Substitutions in a nanobody against a Salicaceae TF-B3 domain protein

The starting design was a 121-residue nanobody with no reliably predicted placement on its target, a TF-B3 domain-containing protein from Salicaceae. Every structure here, and every gain, loss or tie, was computed rather than measured.

Target sequence: MEVLMEKKLSQTDIEYRLAFPTSSLRAFPMPEGETAVYFEATDTLENEWNFRLSIRGENDRYTKPVITGDWLQFVRDKGLKVGDKIFLTREEGVNGVRYSIRAERKIFKVWANVQ

Starting nanobody: EVQLVESGGGLVKPGGSLRLSCAASGFTFSDYSMAWFRQAPGKEREFVSAILSGDLTFYVDSVKGRFTISRDNAKNSLYLQMNSLRAEDTAVYYCAASSSSKNSGQDVDYWGQGTLVTVSS

In silico complex, binder last:
């Protein structure tokens, strides 16, 4: 199991899009000339979410990758707030790569899963 | 004047059950996140379970599947059903309240006086 992202959510993450670390882009190989890819991630309740990972082309100067697609729907469904922690993980399964997403909230000074 | 009054503690054998109650007054109960903490002799107070104003529940791993937190907003009451009790559950159990308007619920606004639970043969 590989952790692709572990971060506390910012206001921009809650309102617009999820910023994604450039160091984890190697988990999402893109065909030449393409600046976006879709992937499915499964949450802790076995619901599937279709996320879109996008980057800028090299001609437009380097920018950080972002996740969109179902992201804001996931935020609304889980009731996520600024300061909640998001985890995106990758795992080799029997039928290929699987992605998982989960969130934690600090409640009474303890990090607990948001389901 | 805010009050949180715990009850339902006692002596119980391992594997037994207890139900704790916390009667709240002096604030708008339904707007608050509620929690149970416990403190074993010689140890620091630790989080056990919480229930938010919207009824989301949270548990420390050691009690998950054995304890159930609930609330009754009409009665301004918080409950903890404790099943399959173990010796390590022996502690003073405290009711706690925090405003649901806080982003993370980091601080406890009000504490109860505690109720003793002893799990022993």
């Amino acid at each position: 199991m590989e952790v692709l992202m572990e971060k506390k959510l910012s206001q921009t993450d809650i309102e617009y899009r999820l910023a994604f670390p450039t160091s984890s882009l190697r988990a999402f190989p893109m065909p030449e000339g393409e600046t976006a890819v879709y992937f499915e991630a499964t949450d802790t309740l076995e619901n599937e979410w279709n996320f879109r990972l996008s980057i800028r082309g090299e001609n437009d100067r380097y920018t950080k990758p972002v996740i969109t697609g179902d992201w804001l729907q996931f935020v609304r469904d889980k009731g996520l707030k600024v300061g909640d922690k998001i985890f995106l993980t990758r795992e080799e399964g029997v039928n290929g790569v699987r992605y998982s997403i989960r969130a934690e909230r600090k409640i009474f000074k303890v990090w607990a899963n948001v389901q | 004047e805010v009050q949180l009054v715990e009850s339902g503690g006692g002596l119980v054998k391992p594997g037994g059950s207890l139900r704790l109650s916390c009667a709240a007054s002096g604030f708008t109960f339904s707007d608050y996140s509620m929690a149970w903490f416990r403190q074993a002799p010689g140890k620091e107070r630790e989080f056990v379970s919480a229930i938010l104003s919207g009824d989301l529940t949270f548990y420390v791993d050691s009690v998950k599947g054995r304890f159930t937190i609930s609330r009754d907003n009409a009665k301004n009451s918080l409950y903890l059903q404790m099943n399959s009790l173990r010796a390590e559950d022996t502690a003073v159990y405290y009711c706690a309240a925090s405003s649901s308007s806080k982003n993370s619920g980091q601080d406890v606004d009000y504490w109860g006086q505690g109720t003793l639970v002893t799990v022993s043969s």

Numbering runs sequentially along each chain, without an antibody scheme. Substitutions were always in the binder, and each variant was built on and compared with the current lead, the best design up to that point.

Carrying Phe58→Trp + Ser104→Lys + Asp107→Ser, the nanobody was predicted to bind more weakly than the starting design. This enlarged a CDR2 aromatic and made CDR3 more positive, but neither design had a dependable pose to explain the loss.

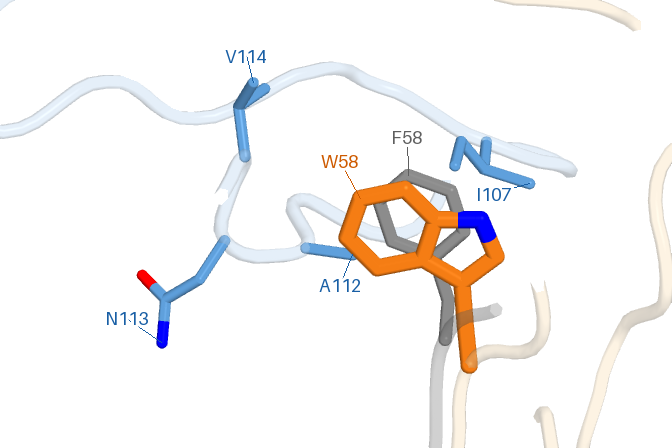
Phe58→Trp with target Ile107 and Ala112 to Val114, showing the old side chain in gray, the new in orange and target residues in blue. Throughout, dashed lines are the polar contacts of just the one model drawn; the text goes by what most predictions agree on, which may be fewer bonds.

According to the model, Ser104→Thr likely had no effect on binding. An extra methyl group in CDR3 left the placement unresolved.

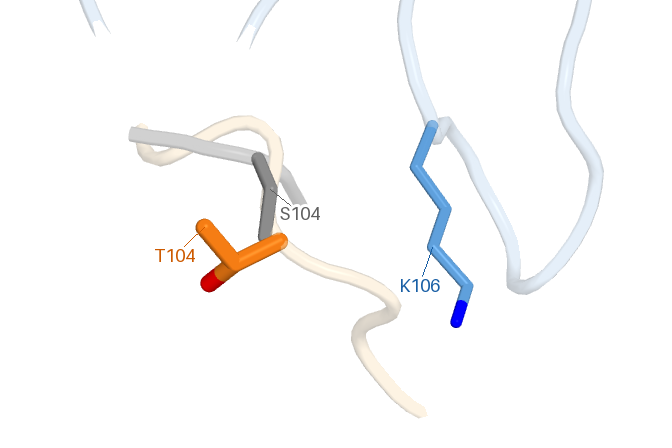
Ser104→Thr with target Lys106.

Introducing Asp107→Glu left the predicted affinity about unchanged. The longer CDR3 side chain kept its negative charge, and still no clear binding mode emerged.

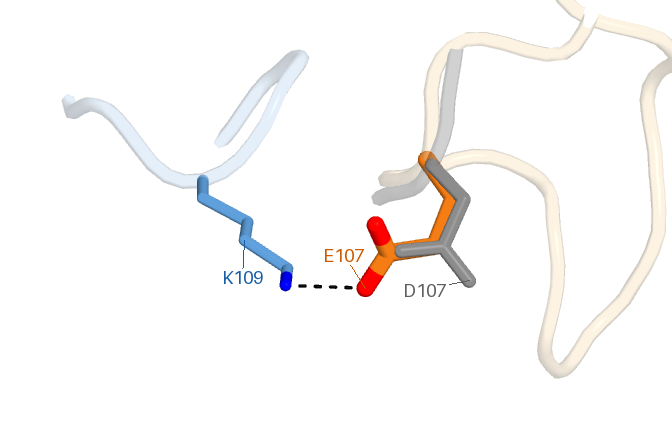
Asp107→Glu with target Lys109, the old binder laid onto the new pose.

With Val108→Leu, the modelled association was disfavored relative to the starting design. Extra bulk at this CDR3 position may have been unwelcome, though there were no trustworthy contacts to check.

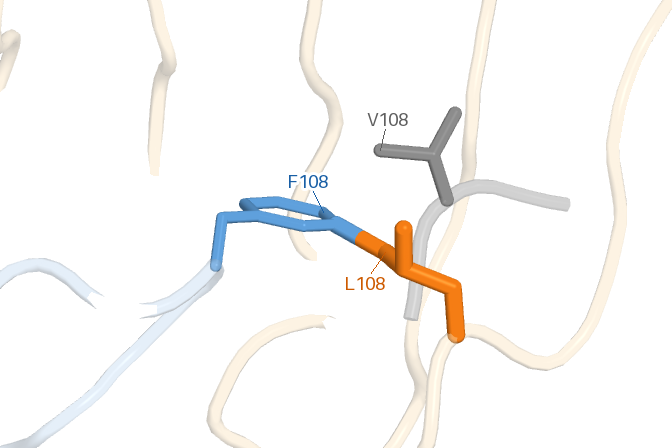
Val108→Leu with target Phe108.

Carrying Leu52→Glu, the nanobody was predicted to be a stronger binder, and it became the current lead. A defined pose appeared, in which Glu52 of CDR2 formed a salt bridge with target Arg105 and rested against target Ile107. Leucine could offer only nonpolar contact, so the charge pair plausibly helped settle the orientation.

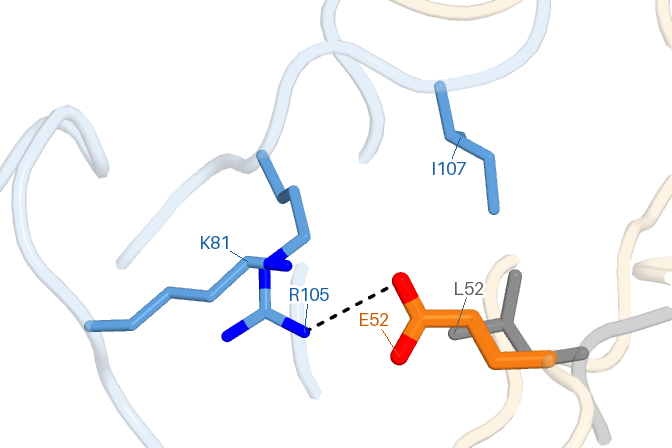
Leu52→Glu with target Lys81, Arg105 and Ile107.

The model suggested that Glu52→Ser + Thr57→Ser + Gly105→Arg diminished binding. The pose became uncertain again. Serine could not keep the salt bridge, and binder Gly105 had made backbone hydrogen bonds with target Phe108 and Lys109 that a less flexible residue might disturb. Binder Thr57 had only grazed the target, but no substitution could be blamed individually.

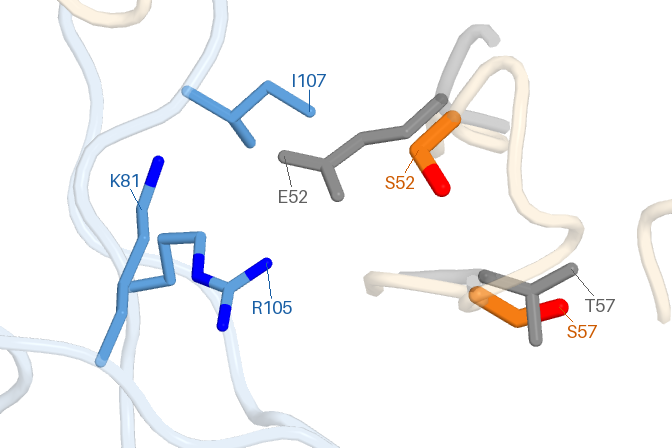
Glu52→Ser + Thr57→Ser with target Lys81, Arg105 and Ile107.

Introducing Ser98→Thr made no real difference to the computed affinity, and it was not kept. Both small side chains at this CDR3 position lay against target Phe108.

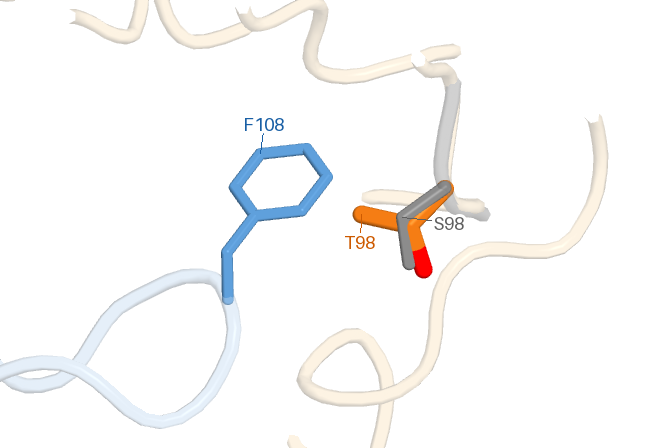
Ser98→Thr with target Phe108.

For Phe58→Arg, the predicted association was strongly disfavored. The binder's phenyl ring had nestled among target Arg105, Ile107, Ala112 and Val114. Arginine probably brought an unwelcome charge to this largely nonpolar patch, beside another positive side chain, and the placement became unreliable.

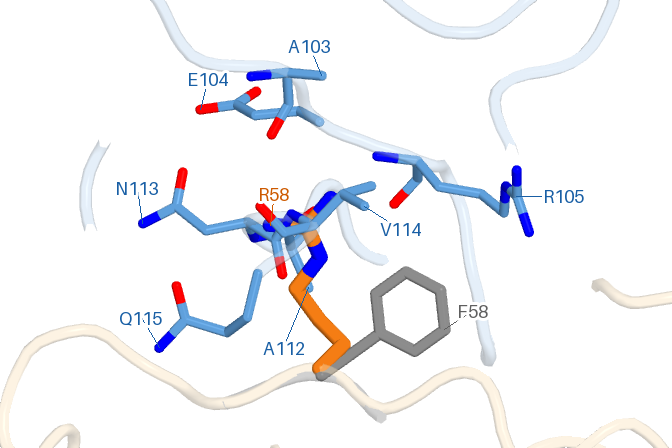
Phe58→Arg laid onto the earlier pose, with target residues including Arg105, Ala112 and Val114.

With Ala97→Ile + Gln106→Tyr + Val108→Phe, the nanobody was expected to bind more weakly than the current lead. Binder Val108 had leaned on target Phe108, which the other two residues brushed. Enlarging all three may have crowded that ring, and no clear pose survived.

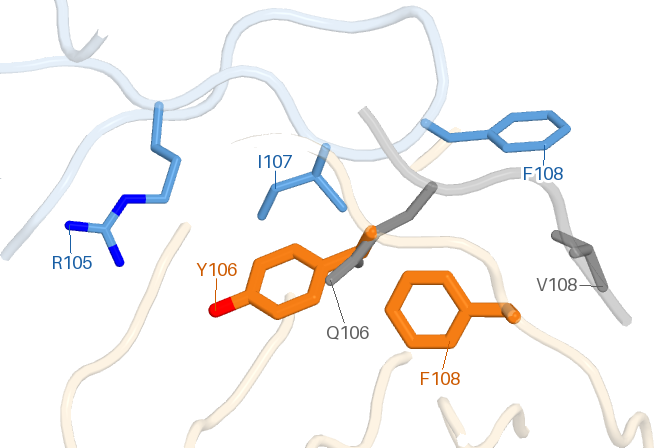
Gln106→Tyr + Val108→Phe with target Arg105, Ile107 and Phe108.

According to the model, Ala50→Lys + Glu52→Asp likely diminished binding by a large margin. Binder Ala50 had sat against target Ile107 and Phe108, an awkward spot for a long, charged lysine, while aspartate shortened the acid reaching for target Arg105. Either could explain why the nanobody no longer docked convincingly.

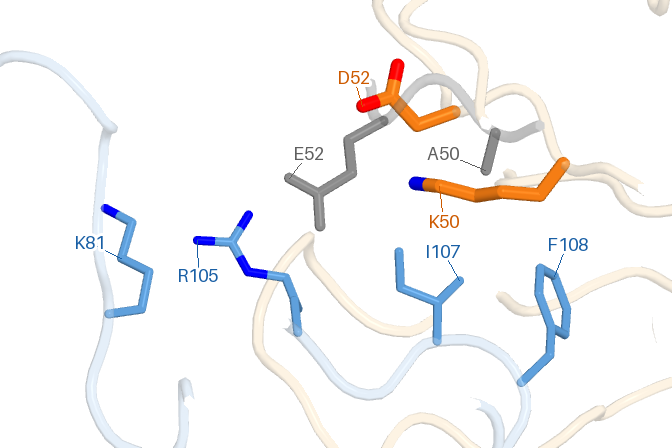
Ala50→Lys + Glu52→Asp with target Lys81, Arg105, Ile107 and Phe108.

Introducing Leu56→Tyr left the predicted affinity about the same. Tyrosine lay against target Lys78 and Gly79, which leucine had only skimmed. Elsewhere, binder Phe47 met target Phe108 and binder Thr57 gained a backbone hydrogen bond with target Gln115, while binder Lys64 and Asp107 each lost a packing contact. These changes may have cancelled out, and the current lead stayed.

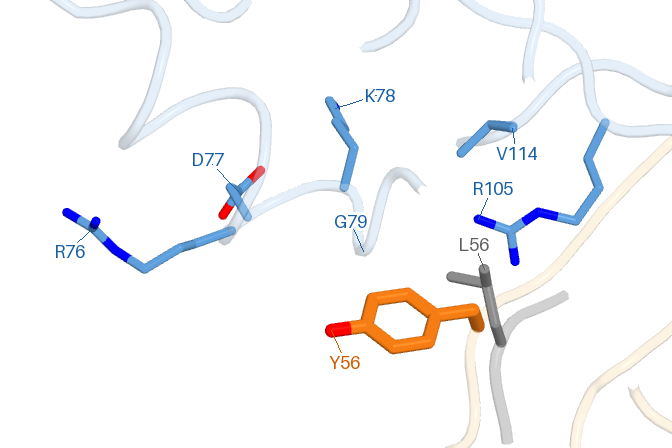
Leu56→Tyr with target residues including Lys78, Gly79 and Arg105.

With Thr57→Asn + Ser98→Ile, the computed association was disfavored. Binder Thr57 had lightly touched target Asn113 and Gln115, and binder Ser98 had contacted target Phe108. Bulky, beta-branched isoleucine may have fitted poorly, but the variant had no dependable pose, and asparagine could equally have been responsible.

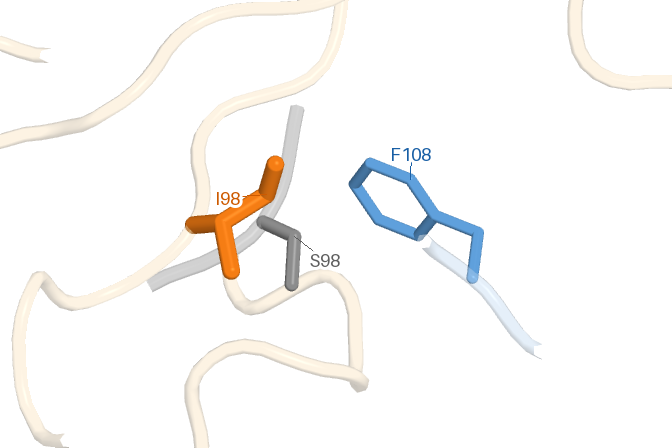
Ser98→Ile with target Phe108.

Carrying Ser98→Leu + Ser104→Gln + Gly105→Asp, the nanobody was predicted to bind more strongly, and all three joined Glu52 in the current lead. Binder Leu98 offered target Phe108 a larger nonpolar surface. Where serine had made no steady contact, Gln104 lay against target Lys106 and Ile107 and hydrogen-bonded to the target backbone at Phe108 and Lys109. Binder Asp105 traded glycine's backbone bonds for a salt bridge with target Lys106. Any of these could have outweighed the contacts lost elsewhere.

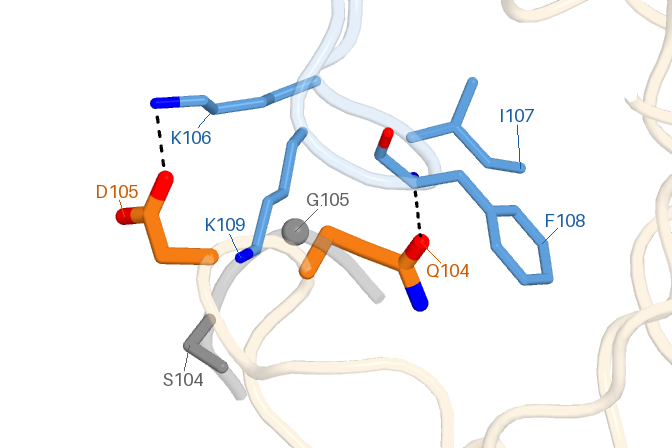
Ser104→Gln + Gly105→Asp with target Lys106 to Lys109.

The model indicated that Leu56→Ile + Phe58→Leu greatly enhanced binding, and both were carried forward. The pose shifted, with Ile56 meeting target Lys78 and Leu58 keeping target Arg105 while exchanging Ile107 and Ala112 for Val114. Binder Thr57 and Tyr59 gained backbone hydrogen bonds with target Gln115 and Asn113, respectively. Binder Ser33 and Ala35 left target Phe108, and binder Phe47 left target Val110. The smaller leucine may have let CDR2 come close enough to pair with the target's last strand.

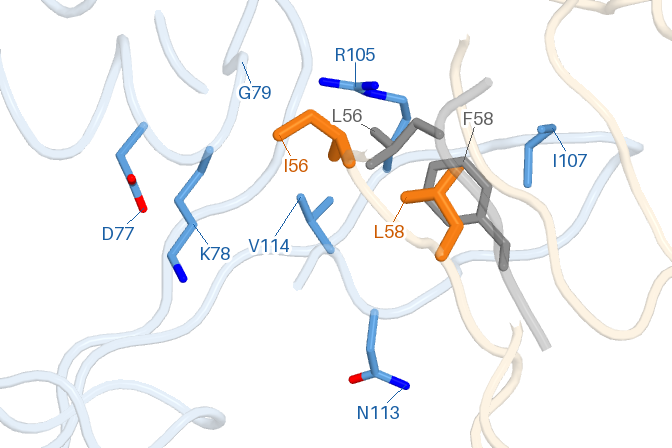
Leu56→Ile + Phe58→Leu with target residues including Lys78, Arg105, Asn113 and Val114.

Introducing Leu58→Phe sharply decreased the predicted affinity. The ring regained target Ile107 and Ala112, and the earlier contacts of binder Ser33, Ala35 and Phe47 returned, but both backbone-to-backbone bonds disappeared, as did the contact between Ile56 and target Lys78. This reversal isolated the importance of Leu58 in this background. Phenylalanine touched more target residues, yet apparently at the cost of a more valuable backbone pairing.

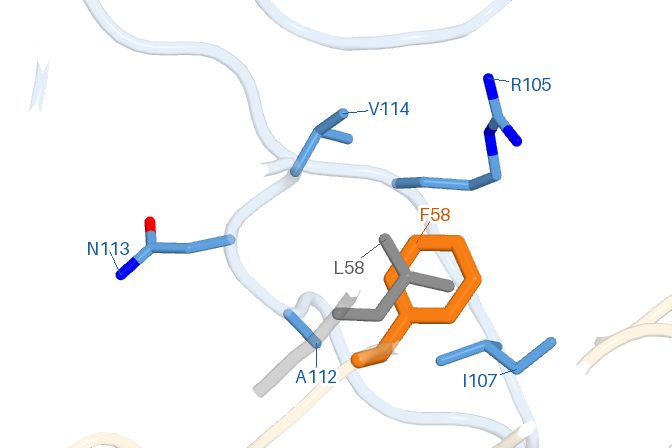
Leu58→Phe with target Arg105, Ile107 and Ala112 to Val114.

For Leu58→His + Tyr59→Met + Asp107→Phe, the modelled association was strongly disfavored. Histidine put a polar ring among target Arg105, Ile107 and Val114. Methionine kept the backbone bonds to target Asn113 but lost tyrosine's packing against target Gln115, while binder position 107 hardly reached the target either way. The CDR2 substitutions seemed the likelier causes, though none of the three was tested alone.

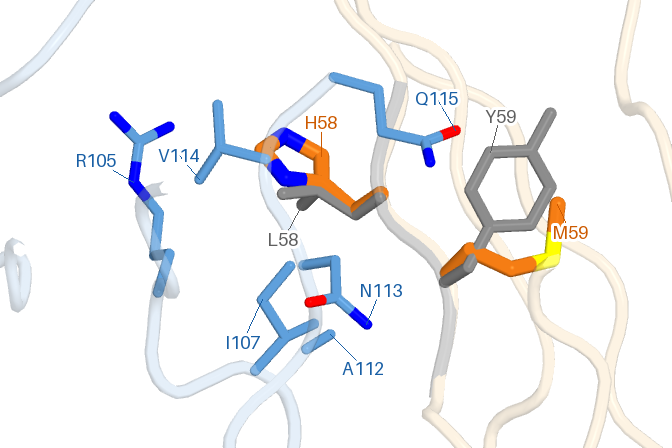
Leu58→His + Tyr59→Met with target Arg105, Ile107 and Ala112 to Gln115.

Carrying Ile56→Thr + Thr57→Ala + Tyr59→Arg, the nanobody was predicted to be far weaker than the current lead. Thr56 lost target Lys78, Ala57 made no steady contact, and Arg59 bonded to the backbone of target Gln115 instead of Asn113. Binder Lys64 also lost target Asn113, suggesting that CDR2 had slipped out of register.

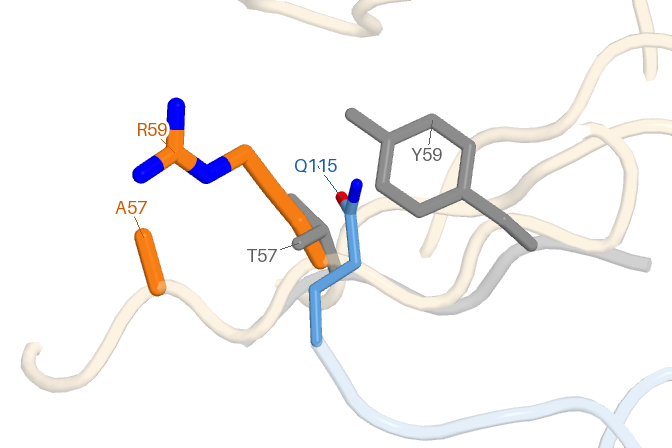
Thr57→Ala + Tyr59→Arg with target Gln115, the old binder laid onto the new pose.

The best design overall carried Leu52→Glu + Leu56→Ile + Phe58→Leu + Ser98→Leu + Ser104→Gln + Gly105→Asp. It had a confidently modelled interface and was predicted to bind far better than the start.

Final nanobody: EVQLVESGGGLVKPGGSLRLSCAASGFTFSDYSMAWFRQAPGKEREFVSAIESGDITLYVDSVKGRFTISRDNAKNSLYLQMNSLRAEDTAVYYCAALSSSKNQDQDVDYWGQGTLVTVSS

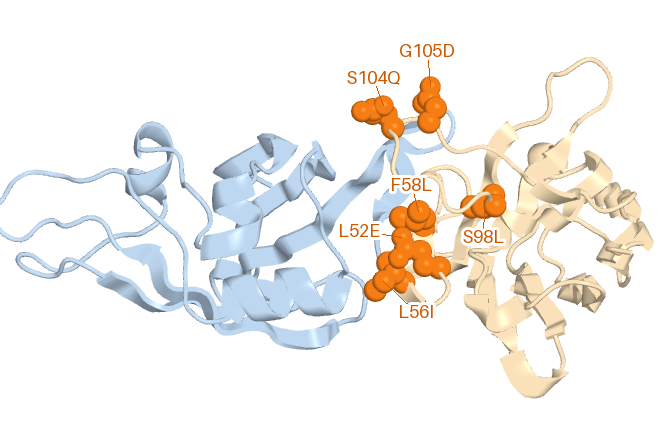
The final complex, with the target pale blue, the binder pale orange and side chains that differ from the start as orange spheres.

Taken together, the predictions favored a binder that surrounded target Phe108 with mostly nonpolar side chains: Phe37 and Phe47 from the framework, and Leu98, Gln106 and Val108 from CDR3. In CDR2 they favored glutamate at 52 to pair with target Arg105 and a medium-sized aliphatic residue, leucine, at 58. With these came Ile56 against target Lys78, and the backbones of Thr57 and Tyr59 bonded to target Gln115 and Asn113. Binder Gln104 and Asp105 were retained but were not among the final contacts, so their role was less certain.

The predictions argued against arginine at binder position 58, or phenylalanine there once the backbone pairing had formed. Less conclusively, because those substitutions mostly came in groups, they also argued against shortening or removing the acid at 52, placing lysine at 50, enlarging Val108, or replacing Thr57 and Tyr59.